The target is a bacterial peptidase S24/S26A/S26B/S26C domain-containing protein, or one domain of it: MSKKVEISYFTGQVSCGFPSPADDYLEKKLSLDEHLVRRPTSTFFVKAEGESMMPVIRSGDLLVIDRAQTVKNGDIILAIIDGEFTVKRFLRSGGAIHLLPENHVYPPIEIKEEDRFELWGVVMHIIHSPHL

The starting binder is an antibody Fv, with heavy and light chains: VH: QVQLVESGGGLVQPGGSLRLSCAASGLTFSEYGFNWVRQAPGKGLEWVSVIDDDGDTNYADSVKGRFTISRHNSKNTLYLEMNSLRPEDTAVYYCARSGEDFADGMDVWGQGTTVTVSS VL: DIQLTQSPSSLSASVGDRVTITCQASQDIWFLLNWYQQKPGKAPKLLIYDAKKLHTGVPSRFSASGSGTDFTFTISSLQPEDIATYYCQHIDFGNRISITFGGGTKVEIK

Here is the predicted structure of the unmutated complex.
Amino acid sequence: MSKKVEISYFTGQVSCGFPSPADDYLEKKLSLDEHLVRRPTSTFFVKAEGESMMPVIRSGDLLVIDRAQTVKNGDIILAIIDGEFTVKRFLRSGGAIHLLPENHVYPPIEIKEEDRFELWGVVMHIIHSPHL
Amino acid sequence: QVQLVESGGGLVQPGGSLRLSCAASGLTFSEYGFNWVRQAPGKGLEWVSVIDDDGDTNYADSVKGRFTISRHNSKNTLYLEMNSLRPEDTAVYYCARSGEDFADGMDVWGQGTTVTVSS
Amino acid sequence: DIQLTQSPSSLSASVGDRVTITCQASQDIWFLLNWYQQKPGKAPKLLIYDAKKLHTGVPSRFSASGSGTDFTFTISSLQPEDIATYYCQHIDFGNRISITFGGGTKVEIK
């Protein structure tokens, strides 16, 4: 039985633009499993590939996906379209499903017949590793 | 027939507070998102705040920290709590229903309630 | 933050004229643009959603087109009851929903 791993979490926000005082932070603990995984039995990981979700998702990012999450307009989802996996932003409008890329070089996909579309889950978190 | 009726507007001094209400009828209130949109005298439409069917909210930068949108689903009522009011908050305030999951625009509007912030 | 610029800010035309209004987004917004009509002293009314789709009950003289950054709204034959201010509006479905209106275009009859 594995133990819960708790890691230091310094409360307070660090400015990415202007420096912030370092002594304003309080140390607490955070478990990544508890932070990232709401429903372990329906959650799985997928590695992203491709550029269609840039800059929100970079190729090689690890996606935390929950199959039990009810999809809403604006969610990023993993789906199968015509037998191929894709990751896109979901929009249902005008009797059709639209799968929107974040990278505007790529075209949106419109699906009028739902049998072409199989939802595999909602992306809950995106883990980008700058050292790879 | 779907109707939205705003109330709670009035004259208030700068720094004061008001709570606006929007009573909805002819719809299943809990299934929709709602917006507050305002219009200063002689000016255009300015989005103020949104609340979705799950209760998630967002605000325009001009009101963030001062205004609070809320909903009471069993009363079919949308609220806007306005604090630290400024003269530039003077406007007609509309409540508006968003279409299905916000995709189809704001398809039902109230007639508005007037808020005047003046000494 | 996305900005919407409407042109012109006002116009006058004769009954029966074709009227064209433009809305330019500061970045690509695909088809996520709506058009509203507001008659003097009244609440706005939705006319067009998703860049080109007519809302139920809207007369066919109203139309719109465009995608990306450049959008056009057209009244094919201006009628006296079309005196109003017209607004474009964008909805952003990012992490939190946010909404932007254009500055409006006032349409008057000569």

The target site combines strand residues, including R89, L91, R92, S93, H98 and L100, with loop residues such as K72, N73, G94, P101, H104 and P108. Numbering is sequential along each chain. All structures and binding effects described here were computed, not measured in a laboratory.

## Round 1: Heavy 54 and 103, light 31

The first replacements were heavy D54E/A103T and light F31N. Heavy D54 had formed a salt bridge with target K72, heavy A103 had rested against target L91 and S93, and light F31 against target L91 and H98. The combination was predicted to be severely damaging, and the starting design remained the parent sequence. No reliable pose emerged, leaving the cause unresolved.

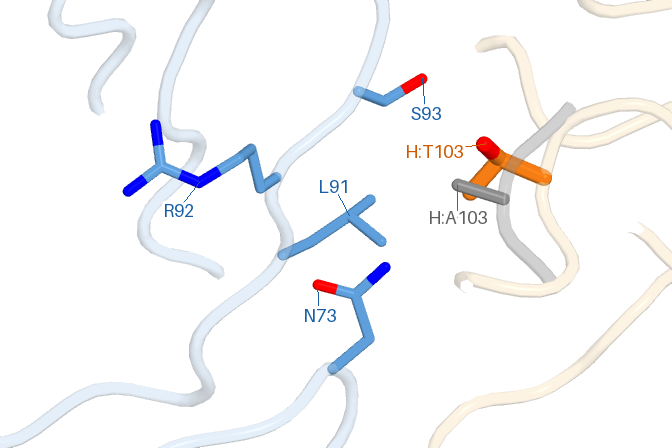
Heavy A103T near target N73, L91, R92 and S93, with the old side chain gray, the new one orange and the target blue. Dashes in these pictures mark polar contacts in a single prediction; the discussion ignores those that don't recur across predictions.

## Round 2: Heavy 103, light 30

Heavy A103G was paired with light W30F. The alanine had met target L91 and S93, while the tryptophan had covered target P101, H104 and P108 and hydrogen-bonded to H104. The pair was predicted to boost binding and became the parent sequence. The phenylalanine kept those ring contacts without the hydrogen bond, and the glycine only grazed the target. A smaller ring apparently sufficed, though either replacement could explain the gain.

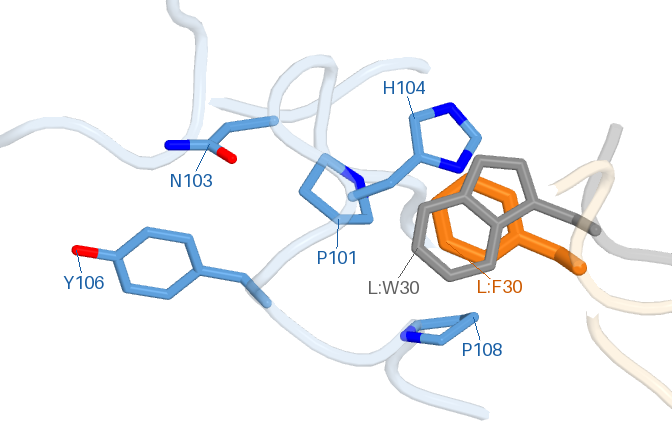
Light W30F beside target P101, H104 and P108.

## Round 3: Light 31

Light F31I replaced a ring lying against target L91, H98 and L100. It scored far below the parent sequence and was dropped. Isoleucine only brushed H98, and neighboring light F30 traded target P101 and H104 for H98 and L100. A short, branched side chain probably could not span this patch.

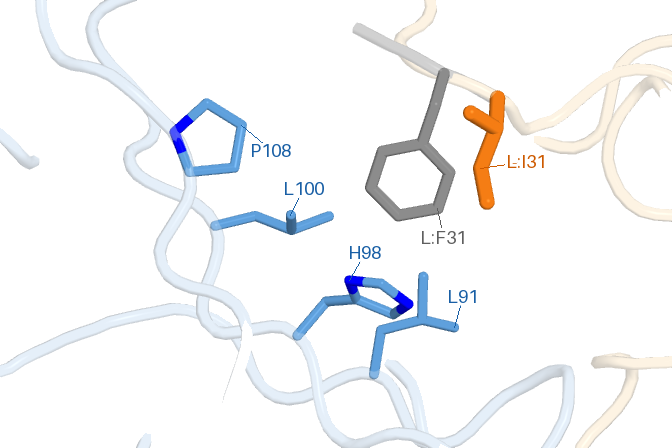
Light F31I with target L91, H98 and L100.

## Round 4: Heavy 54, light 31 and 50

Heavy D54G and light F31Y/D50T altered, respectively, a salt bridge to target K72, the ring on target L91, H98 and L100, and a hydrogen bond to target S93. The set was predicted to diminish binding and was not kept. Threonine preserved the S93 bond, but the salt bridge vanished and heavy D101 released target N73. Tyrosine hydrogen-bonded to H98 and left both leucines, perhaps because its hydroxyl favored a more polar setting.

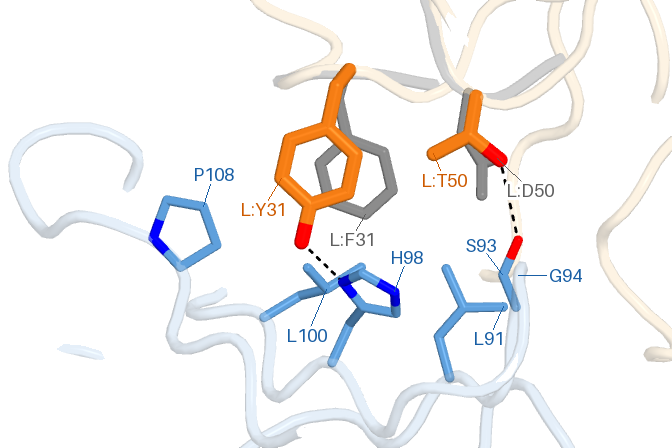
Light F31Y/D50T near target L91, S93, H98 and L100.

## Round 5: Heavy 103, light 93

Next came heavy G103E with light F93L. The glycine had skimmed target N73, R92 and S93; the phenylalanine had pressed against target N73, G74 and L91, with a backbone hydrogen bond to R89. Predicted binding fell sharply, so the parent sequence stood. The variant could not be placed reliably, though crowding by glutamate is one possible cause.

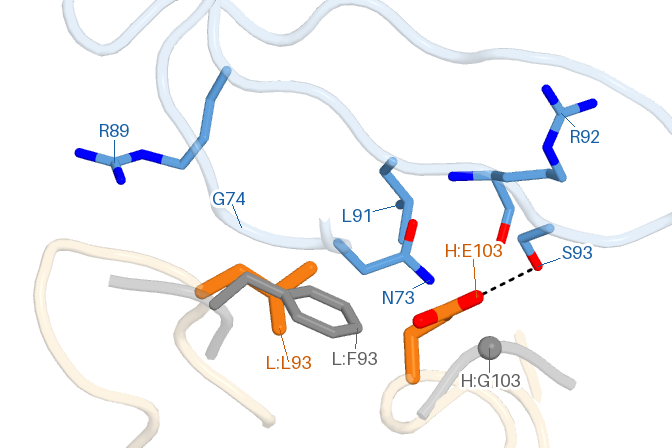
Light F93L and heavy G103E among target N73, G74, L91 and S93.

## Round 6: Light 93

Light F93I changed only that ring on target N73, G74 and L91. It was predicted to be tolerated, scoring about level with the parent sequence, which was retained. Isoleucine still met G74 and L91 but lost the N73 contact and the R89 bond. Nonpolar bulk may matter more here than aromaticity.

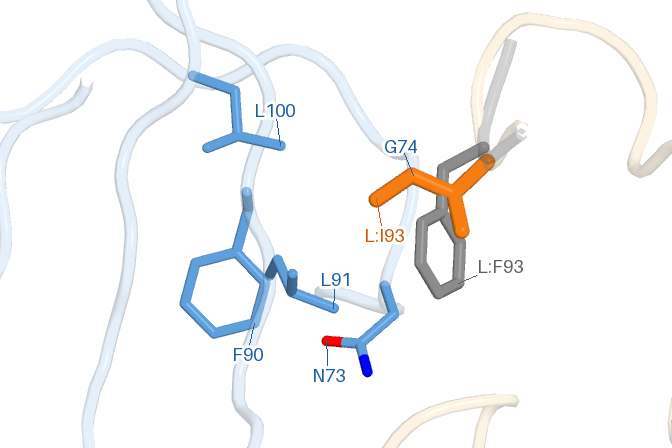
Light F93I beside target N73, G74 and L91.

## Round 7: Heavy 54, light 49

Heavy D54A removed a partner of target K72, and light Y49D replaced a framework ring resting on target G94. Together they scored far below the parent sequence and were discarded. Without a dependable pose, the lost charge and the lost ring both remained suspects.

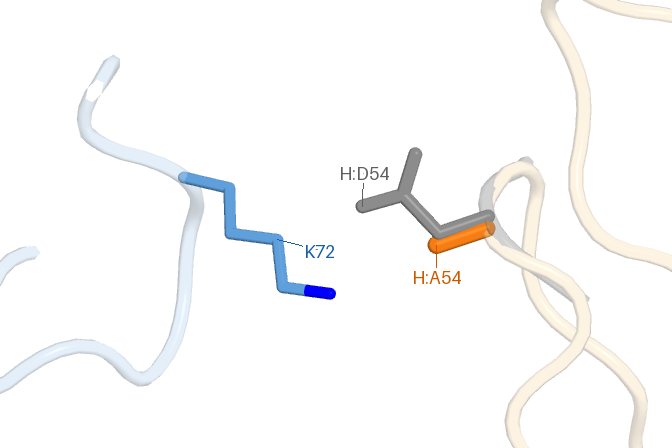
Heavy D54A near target K72.

## Round 8: Light 53

Light K53G removed a lysine that had hydrogen-bonded to the backbone of target G94. The replacement was predicted to be advantageous and entered the parent sequence. Glycine made no lasting contact, so the contacts do not explain the gain.

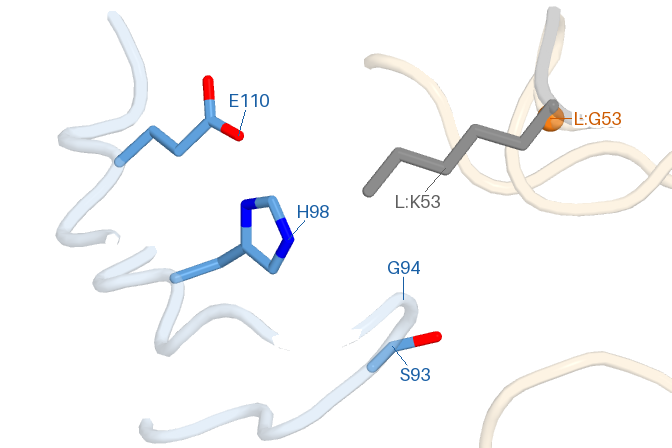
Light K53G near target G94, H98 and E110.

## Round 9: Heavy 102, light 53

Heavy F102G accompanied light G53K, which restored the lysine. Neither outgoing residue had touched the target consistently. Predicted binding was essentially unchanged, and the parent sequence stayed. The backbone of heavy G102 bonded to target S93, and that of heavy E100 to target G94, while the lysine grazed target H98 and E110. The new bonds may have offset a cost of the lysine.

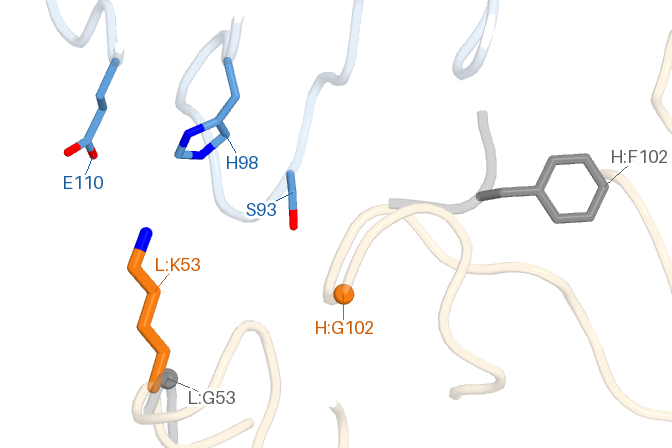
Heavy F102G and light G53K near target S93, H98 and E110, with the old binder laid onto the new pose.

## Round 10: Heavy 101, light 49 and 94

This round combined heavy D101P with light Y49G/G94V. Heavy D101 had contacted target K72 and hydrogen-bonded to N73, light Y49 had covered target G94, and light G94 had brushed target R89. The trio was predicted to be highly damaging and was set aside. Proline and the new glycine made no stable contacts, and valine only skimmed target R89 and E102. Proline lacks both a carboxylate and a backbone NH, which may have contributed.

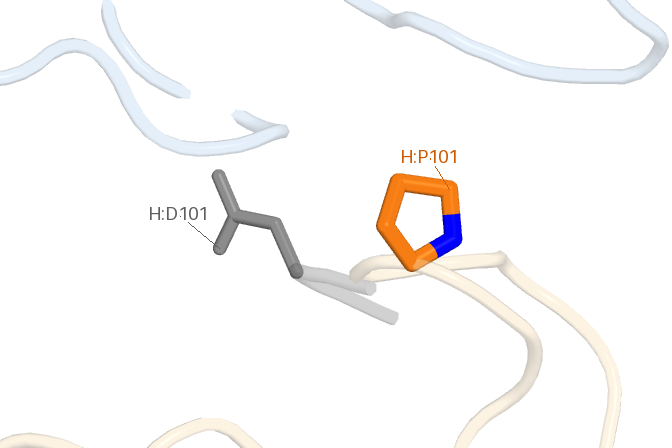
Heavy D101P, with the old binder laid onto the new pose and no target residue close enough to draw.

## Round 11: Heavy 101 and 104, light 30

Heavy D101Y/D104L and light F30S replaced aspartates bonded to target N73 and to target S93 and G94, respectively, plus the ring on target P101, H104 and P108. The variant scored far below the parent sequence and went no further. Tyrosine moved to target R92 and G94, leucine met N73, and serine just reached P108. Losing polar anchors and ring coverage together probably unsettled the interface.

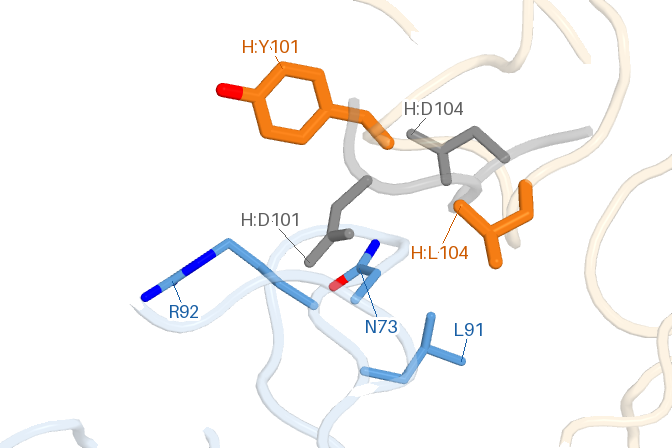
Heavy D101Y/D104L near target N73, L91 and R92, with the old binder laid onto the new pose.

## Round 12: Heavy 52, light 50 and 94

Heavy D52R came with light D50A/G94E. Heavy D52 had formed a salt bridge with target K72, light D50 had bonded to target S93, and light G94 had grazed target R89. The set was predicted to boost binding and became the parent sequence.

The arginine bonded to the backbone of target N73, and the glutamate's backbone to R89, while alanine only brushed S93. Heavy E100 gained a salt bridge with target R92 and a backbone bond to N73. These additions may have outweighed the loss of heavy D54's salt bridge and two like-charge pairings: heavy R52 near target K72, and light E94 near target E102. No replacement can be credited individually.

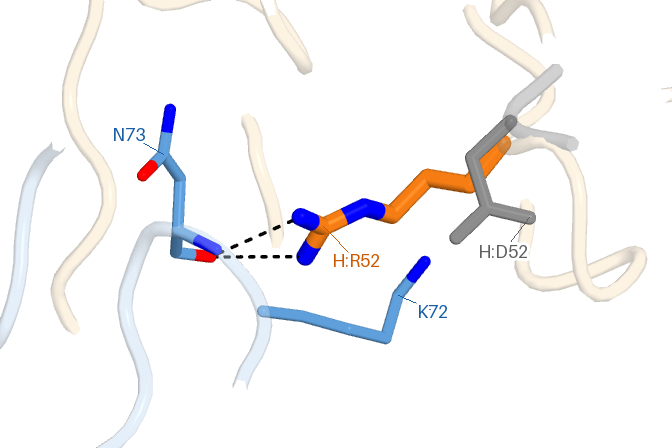
Heavy D52R beside target K72 and N73.

## Round 13: Light 93

Light F93Q put an amide where the ring had met target N73, G74 and L91. It was predicted to diminish binding greatly and was rejected. No trustworthy pose was found, but the contrast with isoleucine suggests a need for a nonpolar side chain.

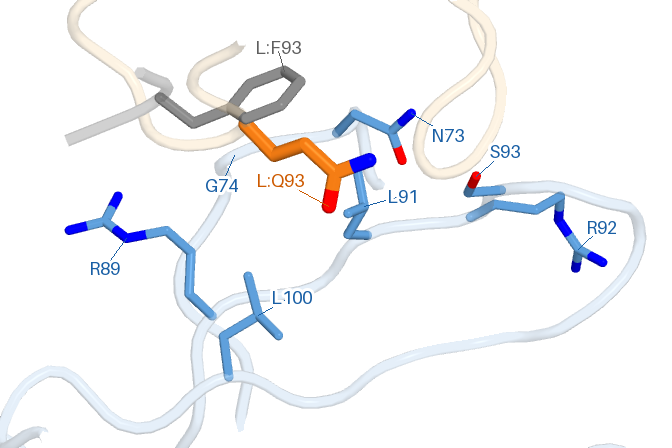
Light F93Q near target N73, G74 and L91, with the variant laid onto the earlier design's pose.

## Round 14: Light 32

Light L32Y enlarged a residue that had lightly touched target L91 and L100. The variant scored far below the parent sequence, which was kept. Its placement was uncertain; tyrosine may have been too bulky for the space.

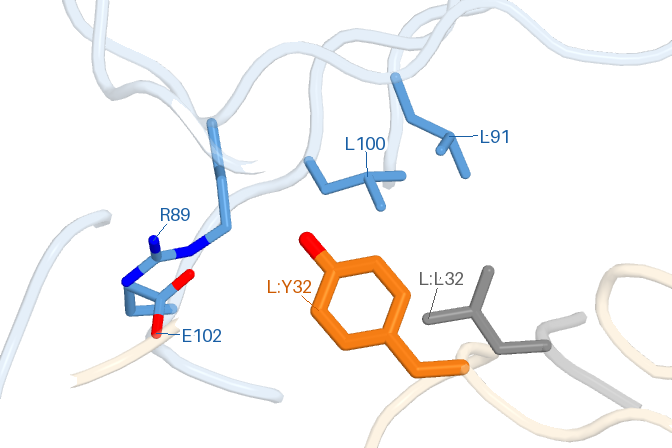
Light L32Y near target R89, L91, L100 and E102.

## Round 15: Heavy 101, light 30 and 32

Heavy D101Q and light F30Y/L32A changed, respectively, the aspartate bonded to target N73, the ring on target P101, H104 and P108, and the leucine beside target L91 and L100. They were predicted to be strongly damaging and were not adopted. Tyrosine added bonds to the backbone of target P101 and Y106, but glutamine left N73, alanine lost touch, and heavy E100's salt bridge disappeared. Those losses probably outweighed the added bonds.

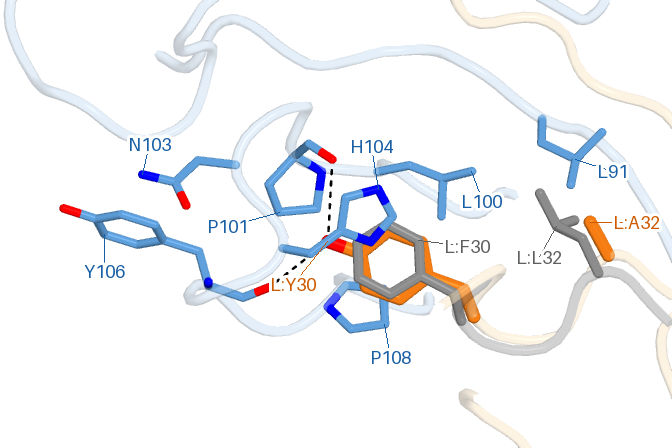
Light F30Y/L32A near target L91, L100, P101, H104 and Y106.

## Round 16: Light 32

Light L32P replaced the leucine at the edge of target L91 and L100. Predicted binding dropped steeply, and the parent sequence was unchanged. Proline nestled against L91, but light F31 lost target P108. Since tyrosine also fared poorly, leucine may help position the neighboring rings.

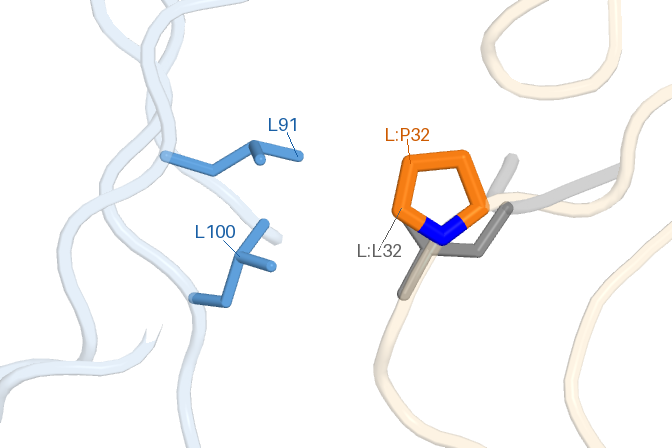
Light L32P beside target L91 and L100.

## What the predictions favor

The best design came from round 12. It carried heavy D52R/A103G and light W30F/K53G/D50A/G94E, had a confidently modelled interface, and scored far above the start: VH: QVQLVESGGGLVQPGGSLRLSCAASGLTFSEYGFNWVRQAPGKGLEWVSVIRDDGDTNYADSVKGRFTISRHNSKNTLYLEMNSLRPEDTAVYYCARSGEDFGDGMDVWGQGTTVTVSS VL: DIQLTQSPSSLSASVGDRVTITCQASQDIFFLLNWYQQKPGKAPKLLIYAAKGLHTGVPSRFSASGSGTDFTFTISSLQPEDIATYYCQHIDFENRISITFGGGTKVEIK

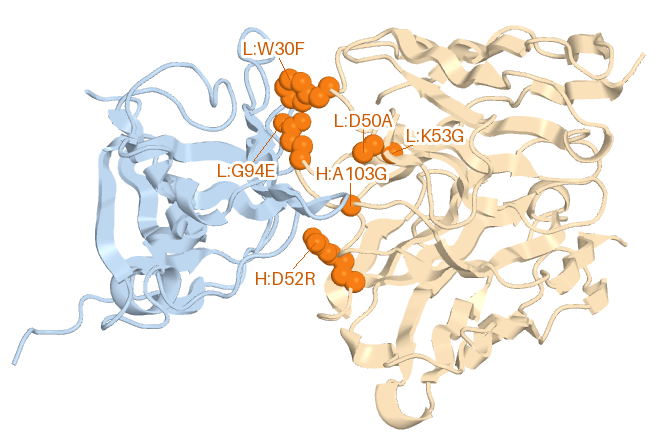
The final complex, with the target pale blue, the binder pale orange and the changed side chains as orange spheres.

The predictions favor a light chain that supplies nonpolar coverage: a ring at 30 against target P101, H104 and P108, phenylalanine at 31 across target L91, H98 and L100, and phenylalanine or isoleucine at 93 over target G74 and L91. Leucine was preferred at light 32, and glycine at light 53.

From the heavy chain, they favor acidic and hydrogen-bonding partners: D53 for target K72, E100 for R92, D101 for N73, and D104 for S93 and G94, with a small residue at heavy 103. These preferences are less certain, resting on modelled contacts and combined replacements.

The clearest things to avoid are isoleucine at light 31, glutamine at light 93, and tyrosine or proline at light 32, each predicted to be severely damaging on its own.